Biochemist: The target is a transcription elongation factor from the TACK group, possibly a single domain of it.

Target sequence: MGRRRRKKEYRPPPRKLPKIYSCPNCGAQTVVVTINKKEVTAIVKCGTCGIEWRTTLKPYEEKIDVYNRFVDVFMSGELTT

Starting antibody Fv, numbered sequentially along each chain: VH: EVQLVESGGGLVQPGGSLRLSCAASGFIFSVFAIHWVRQAPGKGLEWVGWISNSNGKTDYADSVKGRFTISADTSKNTAYLQMNSLRAEDTAVYYCARNFFYLDYWGQGTLVTVSS VL: DIQMTQSPSSLSASVGDRVTITCRASQDIDDSLAWYQQKPGKAPKLLIYSADDLESGVPSRFSGSGSGTDFTLTISSLQPEDFATYYCQQNYGGLKTFGQGTKVEIK

The two are predicted to dock like this:
């Protein structure tokens, strides 16, 4: 059972607006995904509680795909140090 | 199964202190945040504060800031609510709850009564 | 702080009725809203998250709708076990706020 943004039949993301997501840890809508296509990396960070994840991009990933992986990593306990 | 069990409630005089415990099981404690929510008799729910077990960050409602402290011992799978300078208006059932985006599992609550 | 105002404060209904409870936020909270059910002497139970997503194990007669500032919880056909107090809760900001509750009573 997932509480990450599983998506409904229609809700296209705005292409040019920053995407801000809900945090699995604190609940606040302050998670930002930053993609560096040159380095093939991404950073996911909650602006409220400060949890952070850095990863290598997989092929064809958009911000939402990286975010969903972040939620999975959070649940598994691999995010914490 | 996910379980949360509060303990440590009781009768205390105004100005006194009390520490509540929230013992957790059935999930990876260090992953999920723990929130405290209280309910005065016959009243609604009031958020008290939280702790992020992943990094130790805390925050509090204005009504308790400076008087209450939330902590956790991940080796014991237990969160704590230290309540100082208690007032009559702090009388409530205190719940702890696990946060995964929202408060998905709650304990049964422990009653704190602040009275002379 | 984001204030949450529920309507009505209480209602009386019969088994089989459609029940609608509303919740209004003092600012746009997108879909960052949950609904909880609480029976007397029990802890709250999460029913709906993200405004319209049903928590696992919650009967399909419960549904949520809305976004922005106006949200609705609907019980399509009230059952005896649904007589309880219902709370909305915003999750948009770093601080959580609950509505004042709506008590659903037997008519």
């Amino acid at each position: 059972m997932g509480r990450r943004r599983r998506k409904k039949e229609y809700r296209p993301p705005p292409r040019k607006l920053p995407k801000i997501y809900s945090c699995p840890n604190c609940g606040a809508q302050t998670v930002v995904v930053t993609i560096n296509k040159k380095e093939v990396t991404a950073i996911v960070k909650c602006g409220t509680c400060g949890i952070e994840w850095r990863t290598t991009l997989k092929p064809y990933e958009e911000k939402i795909d990286v975010y969903n992986r972040f939620v999975d990593v959070f649940m598994s306990g691999e995010l914490t140090t | 199964e996910v379980q949360l069990v509060e303990s440590g409630g009781g009768l205390v005089q105004p100005g006194g202190s009390l520490r509540l415990s929230c013992a957790a099981s059935g999930f990876i404690f260090s992953v999920f945040a723990i929130h405290w929510v209280r309910q005065a008799p016959g009243k609604g729910l009031e958020w008290v504060g939280w702790i992020s077990n992943s990094n130790g960050k805390t925050d509090y409602a204005d009504s308790v800031k400076g008087r209450f402290t939330i902590s956790a011992d991940t080796s014991k799978n237990t969160a704590y609510l230290q309540m100082n300078s208690l007032r009559a208006e702090d009388t409530a059932v205190y719940y702890c709850a696990r946060n995964f985006f929202y408060l998905d599992y709650w304990g049964q609550g422990t009653l704190v009564t602040v009275s002379s | 702080d984001i204030q949450m105002t529920q309507s009505p404060s209480s209602l009386s209904a019969s088994v089989g009725d459609r029940v609608t409870i509303t919740c209004r936020a003092s600012q746009d909270i997108d879909d960052s809203l949950a609904w909880y059910q609480q029976k007397p002497g029990k802890a709250p139970k999460l029913l709906i998250y993200s405004a319209d997503d049903l928590e696992s194990g919650v009967p399909s007669r419960f549904s949520g709708s809305g976004s922005g500032t106006d949200f609705t919880l609907t019980i399509s056909s009230l059952q005896p076990e649904d007589f309880a107090t219902y709370y909305c809760q915003q999750n948009y900001g770093g601080l959580k706020t609950f509505g004042q509750g709506t008590k659903v009573e037997i008519k």

Structural biologist: All structures and binding effects here are computed predictions, and none comes from an experiment.

Biochemist: What happens in the first trial, with VH S30R, VH V31T and VL Y49I?

Structural biologist: The modelled interface improves. In CDR-H1, VH V31 rests against target F74. Threonine keeps that contact, reaches M75 and hydrogen-bonds to the G77 backbone, so a small polar side chain seems to suit this spot. VH R30 only grazes target G77 and T80, while VH I28 now meets S76. The framework mutation VL Y49I gives up contact with target R3, and VL D52 loses its salt bridge to K8. The credit cannot be divided, and all three mutations enter the reference, the best design so far.

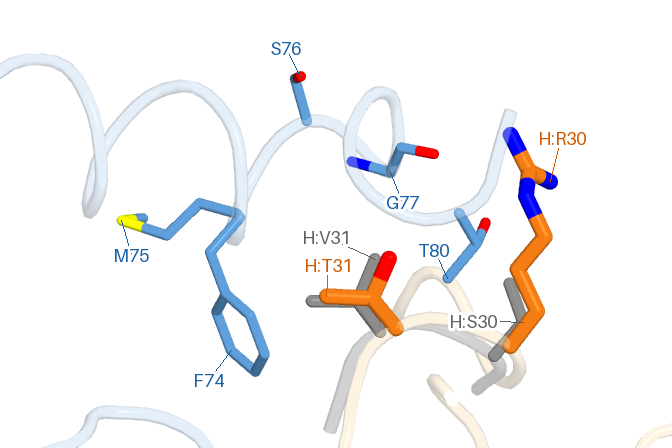
VH V31T and S30R near target F74, M75 and G77, with old side chains gray, new ones orange and target residues blue. Only one of the repeated predictions is pictured each time, with dashes for its possible hydrogen bonds; the text follows the consensus of the predictions, so the two can differ.

Biochemist: Next come VH F101I, VL D30E and VL D31E.

Structural biologist: The modelled interface deteriorates sharply, and the complex cannot be placed reliably. In the reference, VH F101 of CDR-H3 lies against target S22, C23, P24 and V71, with a backbone hydrogen bond to P24. Branched isoleucine may fit that surface poorly. Lengthening VL D31 could also disturb its hydrogen bond to target Q29, so the cause is uncertain.

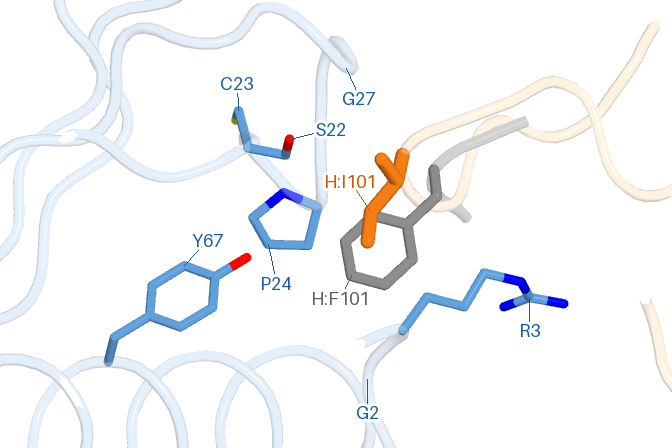
VH F101I beside target S22, C23, P24 and Y67.

Biochemist: And VH F101W alone?

Structural biologist: It brings a large deterioration of the modelled interface, with no dependable binding arrangement. Tryptophan is still aromatic, but its larger ring system may not sit as well against target P24 and V71.

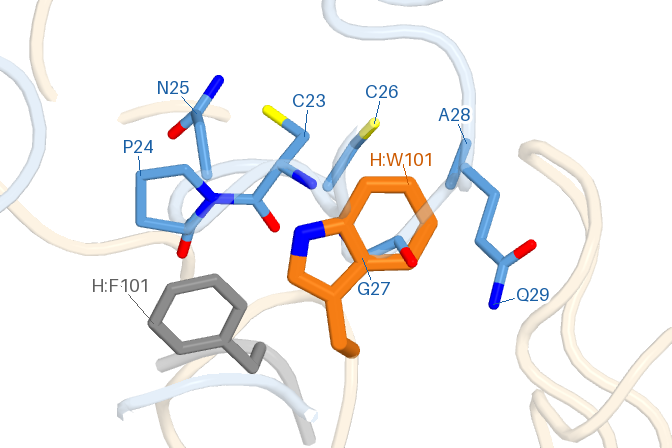
VH F101W laid onto the reference pose, near target C23, P24 and N25.

Biochemist: What about VH T31S, VH F101L and VL S50R?

Structural biologist: The modelled interface deteriorates badly, leaving the pose unresolved. Leucine is hydrophobic but lacks the flat face that VH F101 offers target P24. Serine removes a methyl group beside target F74, and VL S50 has no stable contact to lose. Their effects cannot be separated.

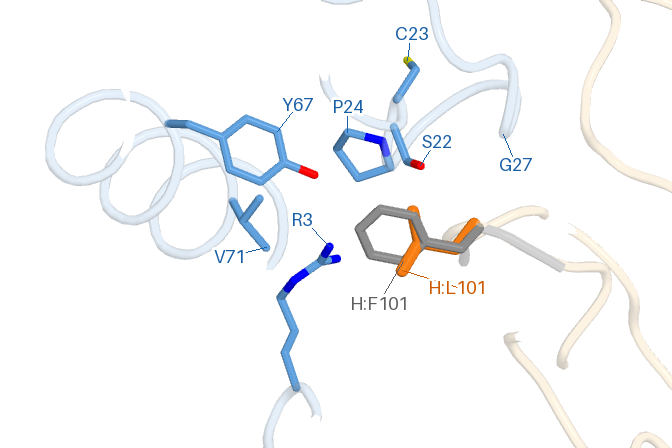
VH F101L with target S22, C23, P24 and V71.

Biochemist: How do VH R30S, VH L103F and VL N91T fare?

Structural biologist: Together they make the modelled interface deteriorate severely, and no credible pose emerges. VL N91, in CDR-L3, lies against target G27 and hydrogen-bonds to its backbone, which a shorter threonine might not reach. VH R30 makes only light contact and VH L103 nothing persistent, though either mutation could affect loop shape.

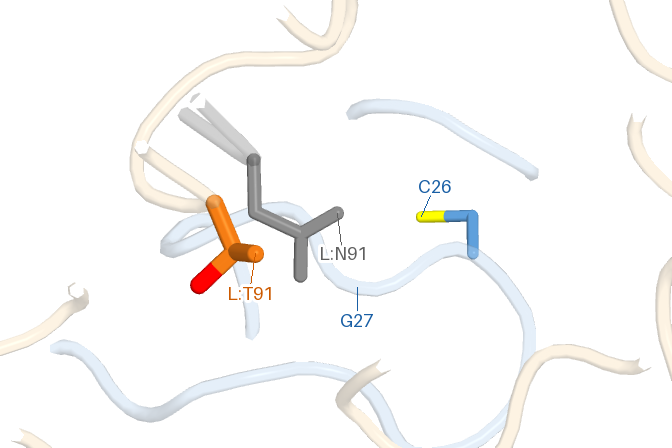
VL N91T beside target C26 and G27.

Biochemist: Take VH I28W, F32R and A33Q, all in CDR-H1.

Structural biologist: Here the modelled interface deteriorates greatly, and its geometry is uncertain. VH F32R replaces an aromatic partner of target F74 with a charged side chain. The other mutations add bulk where VH I28 meets target S76 and VH A33 skims N25. Crowding and lost hydrophobic contact are both plausible.

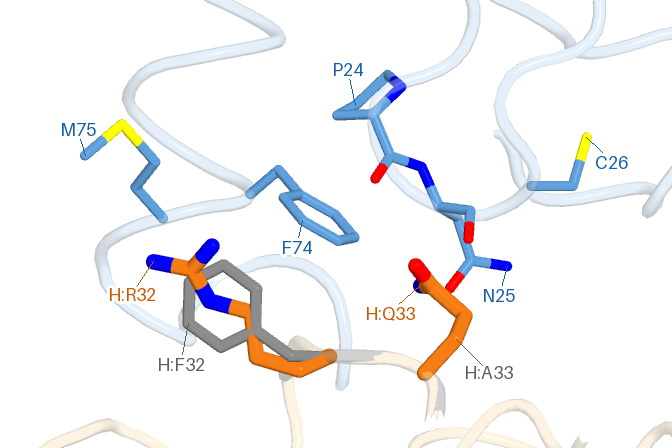
VH A33Q and F32R laid onto the reference pose, near target N25 and F74.

Biochemist: What does VL N91H do by itself?

Structural biologist: The deterioration of the modelled interface is large, with no trustworthy pose. Histidine can form hydrogen bonds, but its ring is bulkier and presents them differently from an amide. I infer that the backbone at target G27 needs asparagine's particular reach and shape.

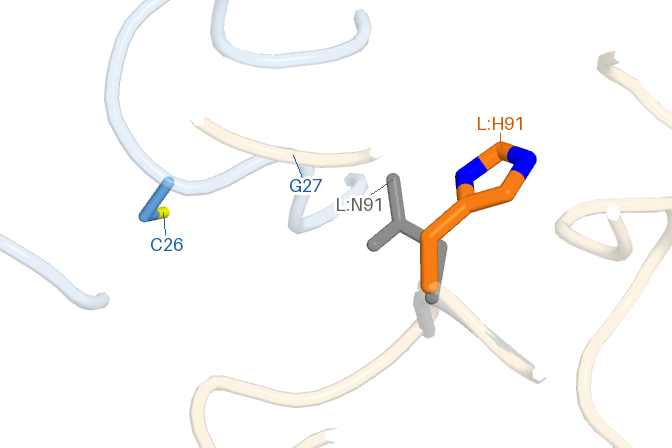
VL N91H laid onto the reference pose, beside target C26 and G27.

Biochemist: Now VH R30T, T31K and S52Y.

Structural biologist: The modelled interface deteriorates steeply, and the antibody finds no well-defined position. Two small hydroxyl-bearing residues are replaced: VH T31, bonded to the target G77 backbone, and VH S52 in CDR-H2, bonded to target N25. Lysine and tyrosine may be too large for those close contacts, though neither is tested alone.

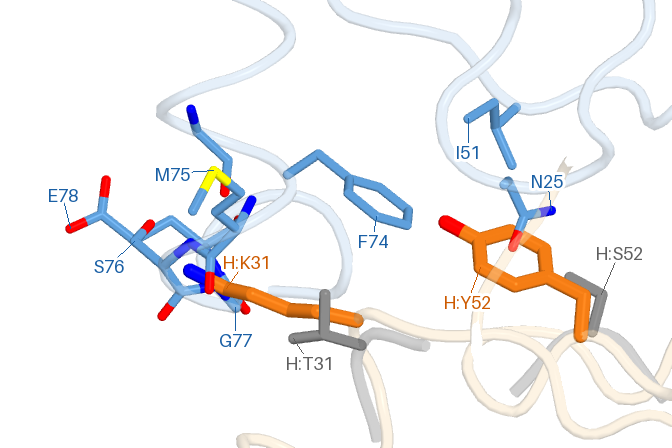
VH T31K and S52Y laid onto the reference pose, near target N25, F74 and G77.

Biochemist: What is the effect of VH A33G?

Structural biologist: The modelled interface is essentially unchanged, so the reference stays. Alanine and glycine both just brush target N25, suggesting that the methyl group contributes little. VH R30 gains a hydrogen bond to the target G77 backbone and VL S32 meets Q29, without a net benefit.

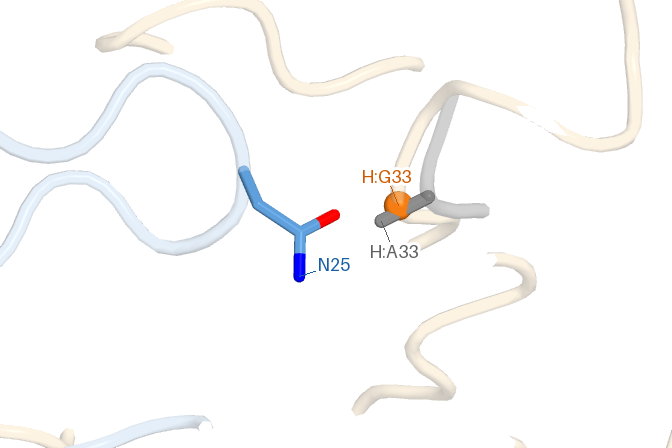
VH A33G next to target N25.

Biochemist: And VH F101M?

Structural biologist: With methionine the modelled interface deteriorates markedly, and no pose is convincing. This is a lone mutation, so hydrophobicity by itself appears insufficient here. A flexible chain probably cannot replace the rigid ring across target S22, C23, P24 and V71.

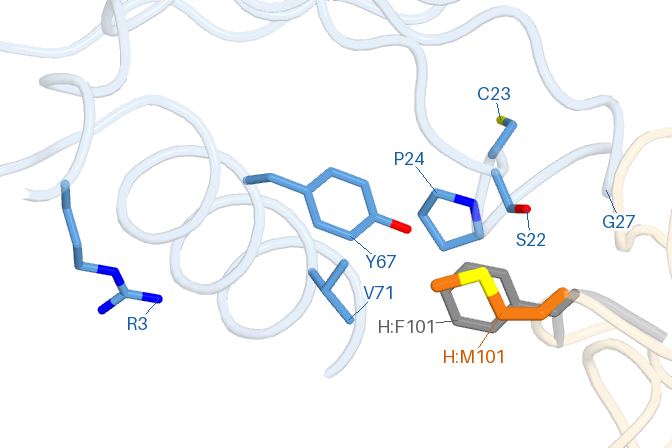
VH F101M among target S22, C23, P24 and V71.

Biochemist: Suppose VH F101W comes with VH R30Y and VL D30Q.

Structural biologist: The modelled interface deteriorates heavily, this time in a shifted pose. Tryptophan keeps phenylalanine's contacts and adds a hydrogen bond to the target S22 backbone. VH Y30 rests on target G77, and VL position 30 still only grazes Q29. However, VH F100 loses target V71. The larger ring may displace its neighbor, although the other mutations could contribute. An extra hydrogen bond does not guarantee a better overall fit.

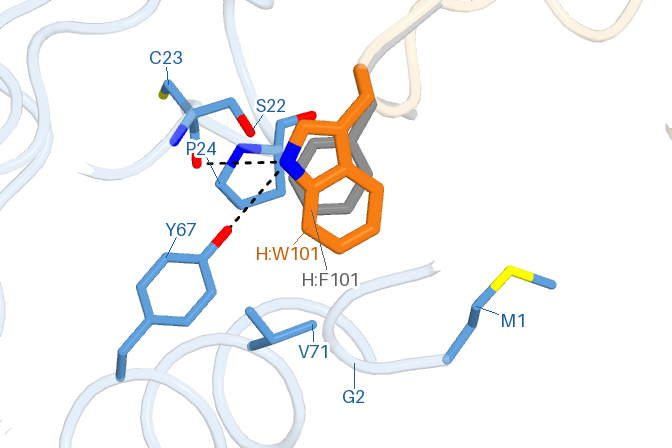
VH F101W with target S22, C23, P24 and V71.

Biochemist: What follows from VH N99Y, VH F101Q and VL Y92F?

Structural biologist: A major deterioration of the modelled interface, with no reliable placement. In CDR-H3, the amide of VH N99, which bonds to the target N25 backbone, is removed, and the ring of VH F101 becomes a polar chain. Either could matter. VL Y92 has only a faint touch on target A28 and Q29.

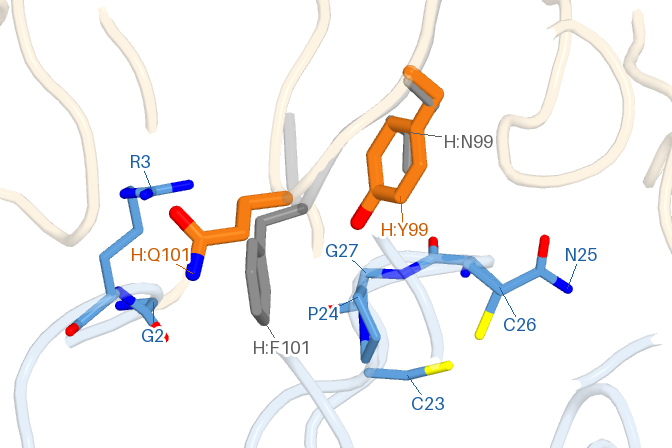
VH F101Q and N99Y laid onto the reference pose, near target P24 and N25.

Biochemist: How about VH N55F, in CDR-H2?

Structural biologist: The modelled interface deteriorates, though less drastically. Asparagine hydrogen-bonds to the target C49 backbone, which a phenyl ring cannot do. Phenylalanine instead leans on target I51 and T81, the pose moves, and the VH S54 backbone bonds to T81. These new contacts apparently do not make up for the lost anchor.

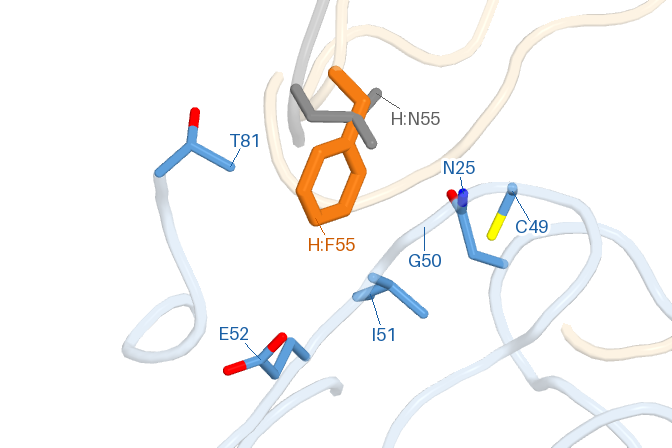
VH N55F near target C49, I51 and T81.

Biochemist: And its neighbor, with VH S54I?

Structural biologist: That mutation improves the modelled interface and joins the reference. Serine makes only glancing contact with target N25, I51, F74 and T80. Isoleucine settles against I51 and F74, plausibly filling a hydrophobic gap while VH N55 keeps its bond. VH R30 also gains a hydrogen bond to the target G77 backbone, and VH T31 now bonds to the F74 backbone.

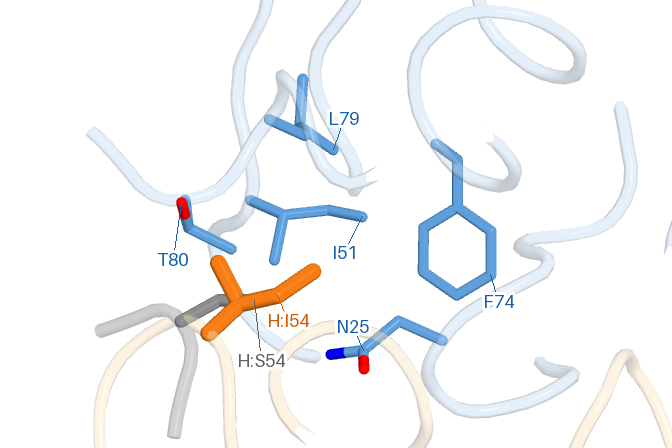
VH S54I beside target I51 and F74.

Biochemist: What about VH T31V, F100L and F101D?

Structural biologist: Relative to the updated reference, the modelled interface deteriorates dramatically, and the pose is undetermined. Valine lacks the hydroxyl that bonds to the target F74 backbone. Leucine replaces a ring spanning target P24, V71, F74 and M75, and aspartate brings a charge to the largely nonpolar site of VH F101. All three could contribute.

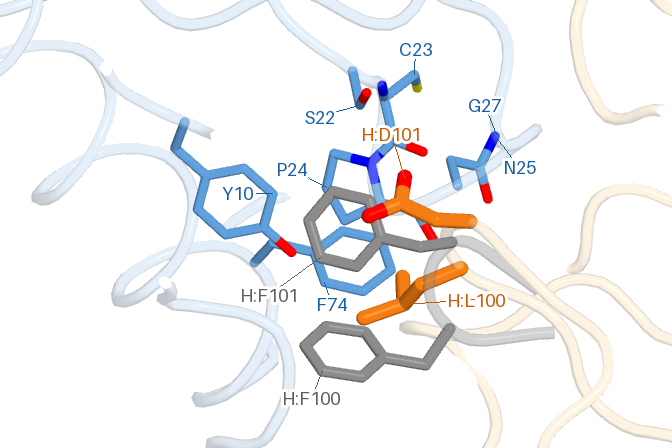
VH F101D and F100L laid onto the reference pose, near target P24 and F74.

Biochemist: Then VH I28K, VH S52G and VL D31G?

Structural biologist: The modelled interface deteriorates, so none is kept. VH K28 stays against target S76 and adds a bond to its backbone, but the glycines forfeit the hydrogen bonds from VH S52 to target N25 and VL D31 to target Q29. VL D30 and Y92 form new bonds to Q29, while VH R30 and T31 lose theirs to the target backbone. The losses seem to outweigh the gains, though no mutation is isolated.

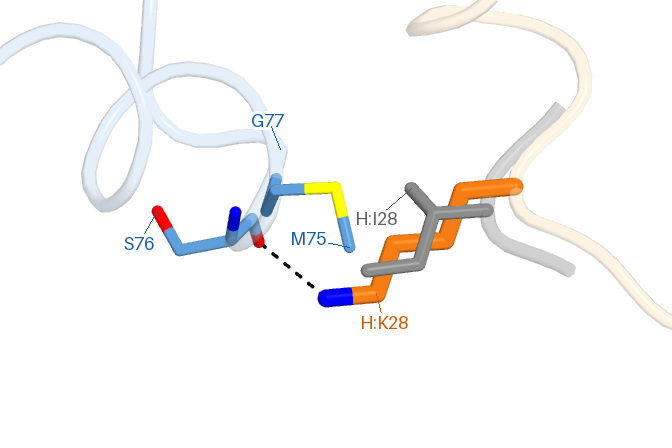
VH I28K beside target M75, S76 and G77.

Biochemist: Which design comes out best overall?

Structural biologist: The one carrying VH S30R, V31T and S54I with VL Y49I. Its modelled interface is greatly improved over the start and is predicted with confidence.

Final sequence: VH: EVQLVESGGGLVQPGGSLRLSCAASGFIFRTFAIHWVRQAPGKGLEWVGWISNINGKTDYADSVKGRFTISADTSKNTAYLQMNSLRAEDTAVYYCARNFFYLDYWGQGTLVTVSS VL: DIQMTQSPSSLSASVGDRVTITCRASQDIDDSLAWYQQKPGKAPKLLIISADDLESGVPSRFSGSGSGTDFTLTISSLQPEDFATYYCQQNYGGLKTFGQGTKVEIK

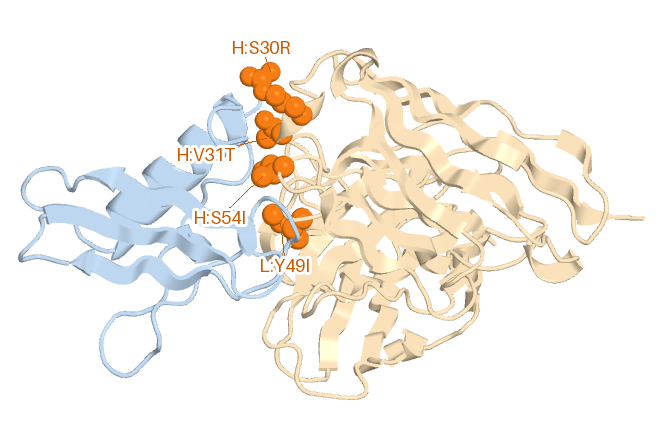
The whole final complex, with the target pale blue, the binder pale orange and side chains that differ from the start as orange spheres.

Biochemist: So what does this target want from a binder?

Structural biologist: The predictions favor hydrophobic cover for target P24, V71, F74 and M75, supplied by phenylalanines at VH 32, 100 and 101. Isoleucine at VH 54 extends that cover to target I51, and VH W50 lies over target N25, C26 and C49.

Around this core they favor well-placed hydrogen bonds, mostly to the target's backbone: VH N99 to N25, VL K96 to C26, VL N91 to G27, VH K57 to T48, VH N55 to C49, VH T31 to F74 and VH R30 to G77. Small polar residues serve the target's side chains, with VH S52 at N25 and VL D31 and S32 at Q29. The starting salt bridges to target R3 and K8 appear dispensable.

The predictions argue against replacing VH F101, even with tryptophan or methionine, and against putting rings in place of VL N91 or VH N55. Bulk at VH 31, 33 or 52 is also suspect, though that evidence comes only from combined mutations. They favor adding hydrophobic contact where a small residue scarcely reaches the target, while preserving the hydrogen bonds beside it.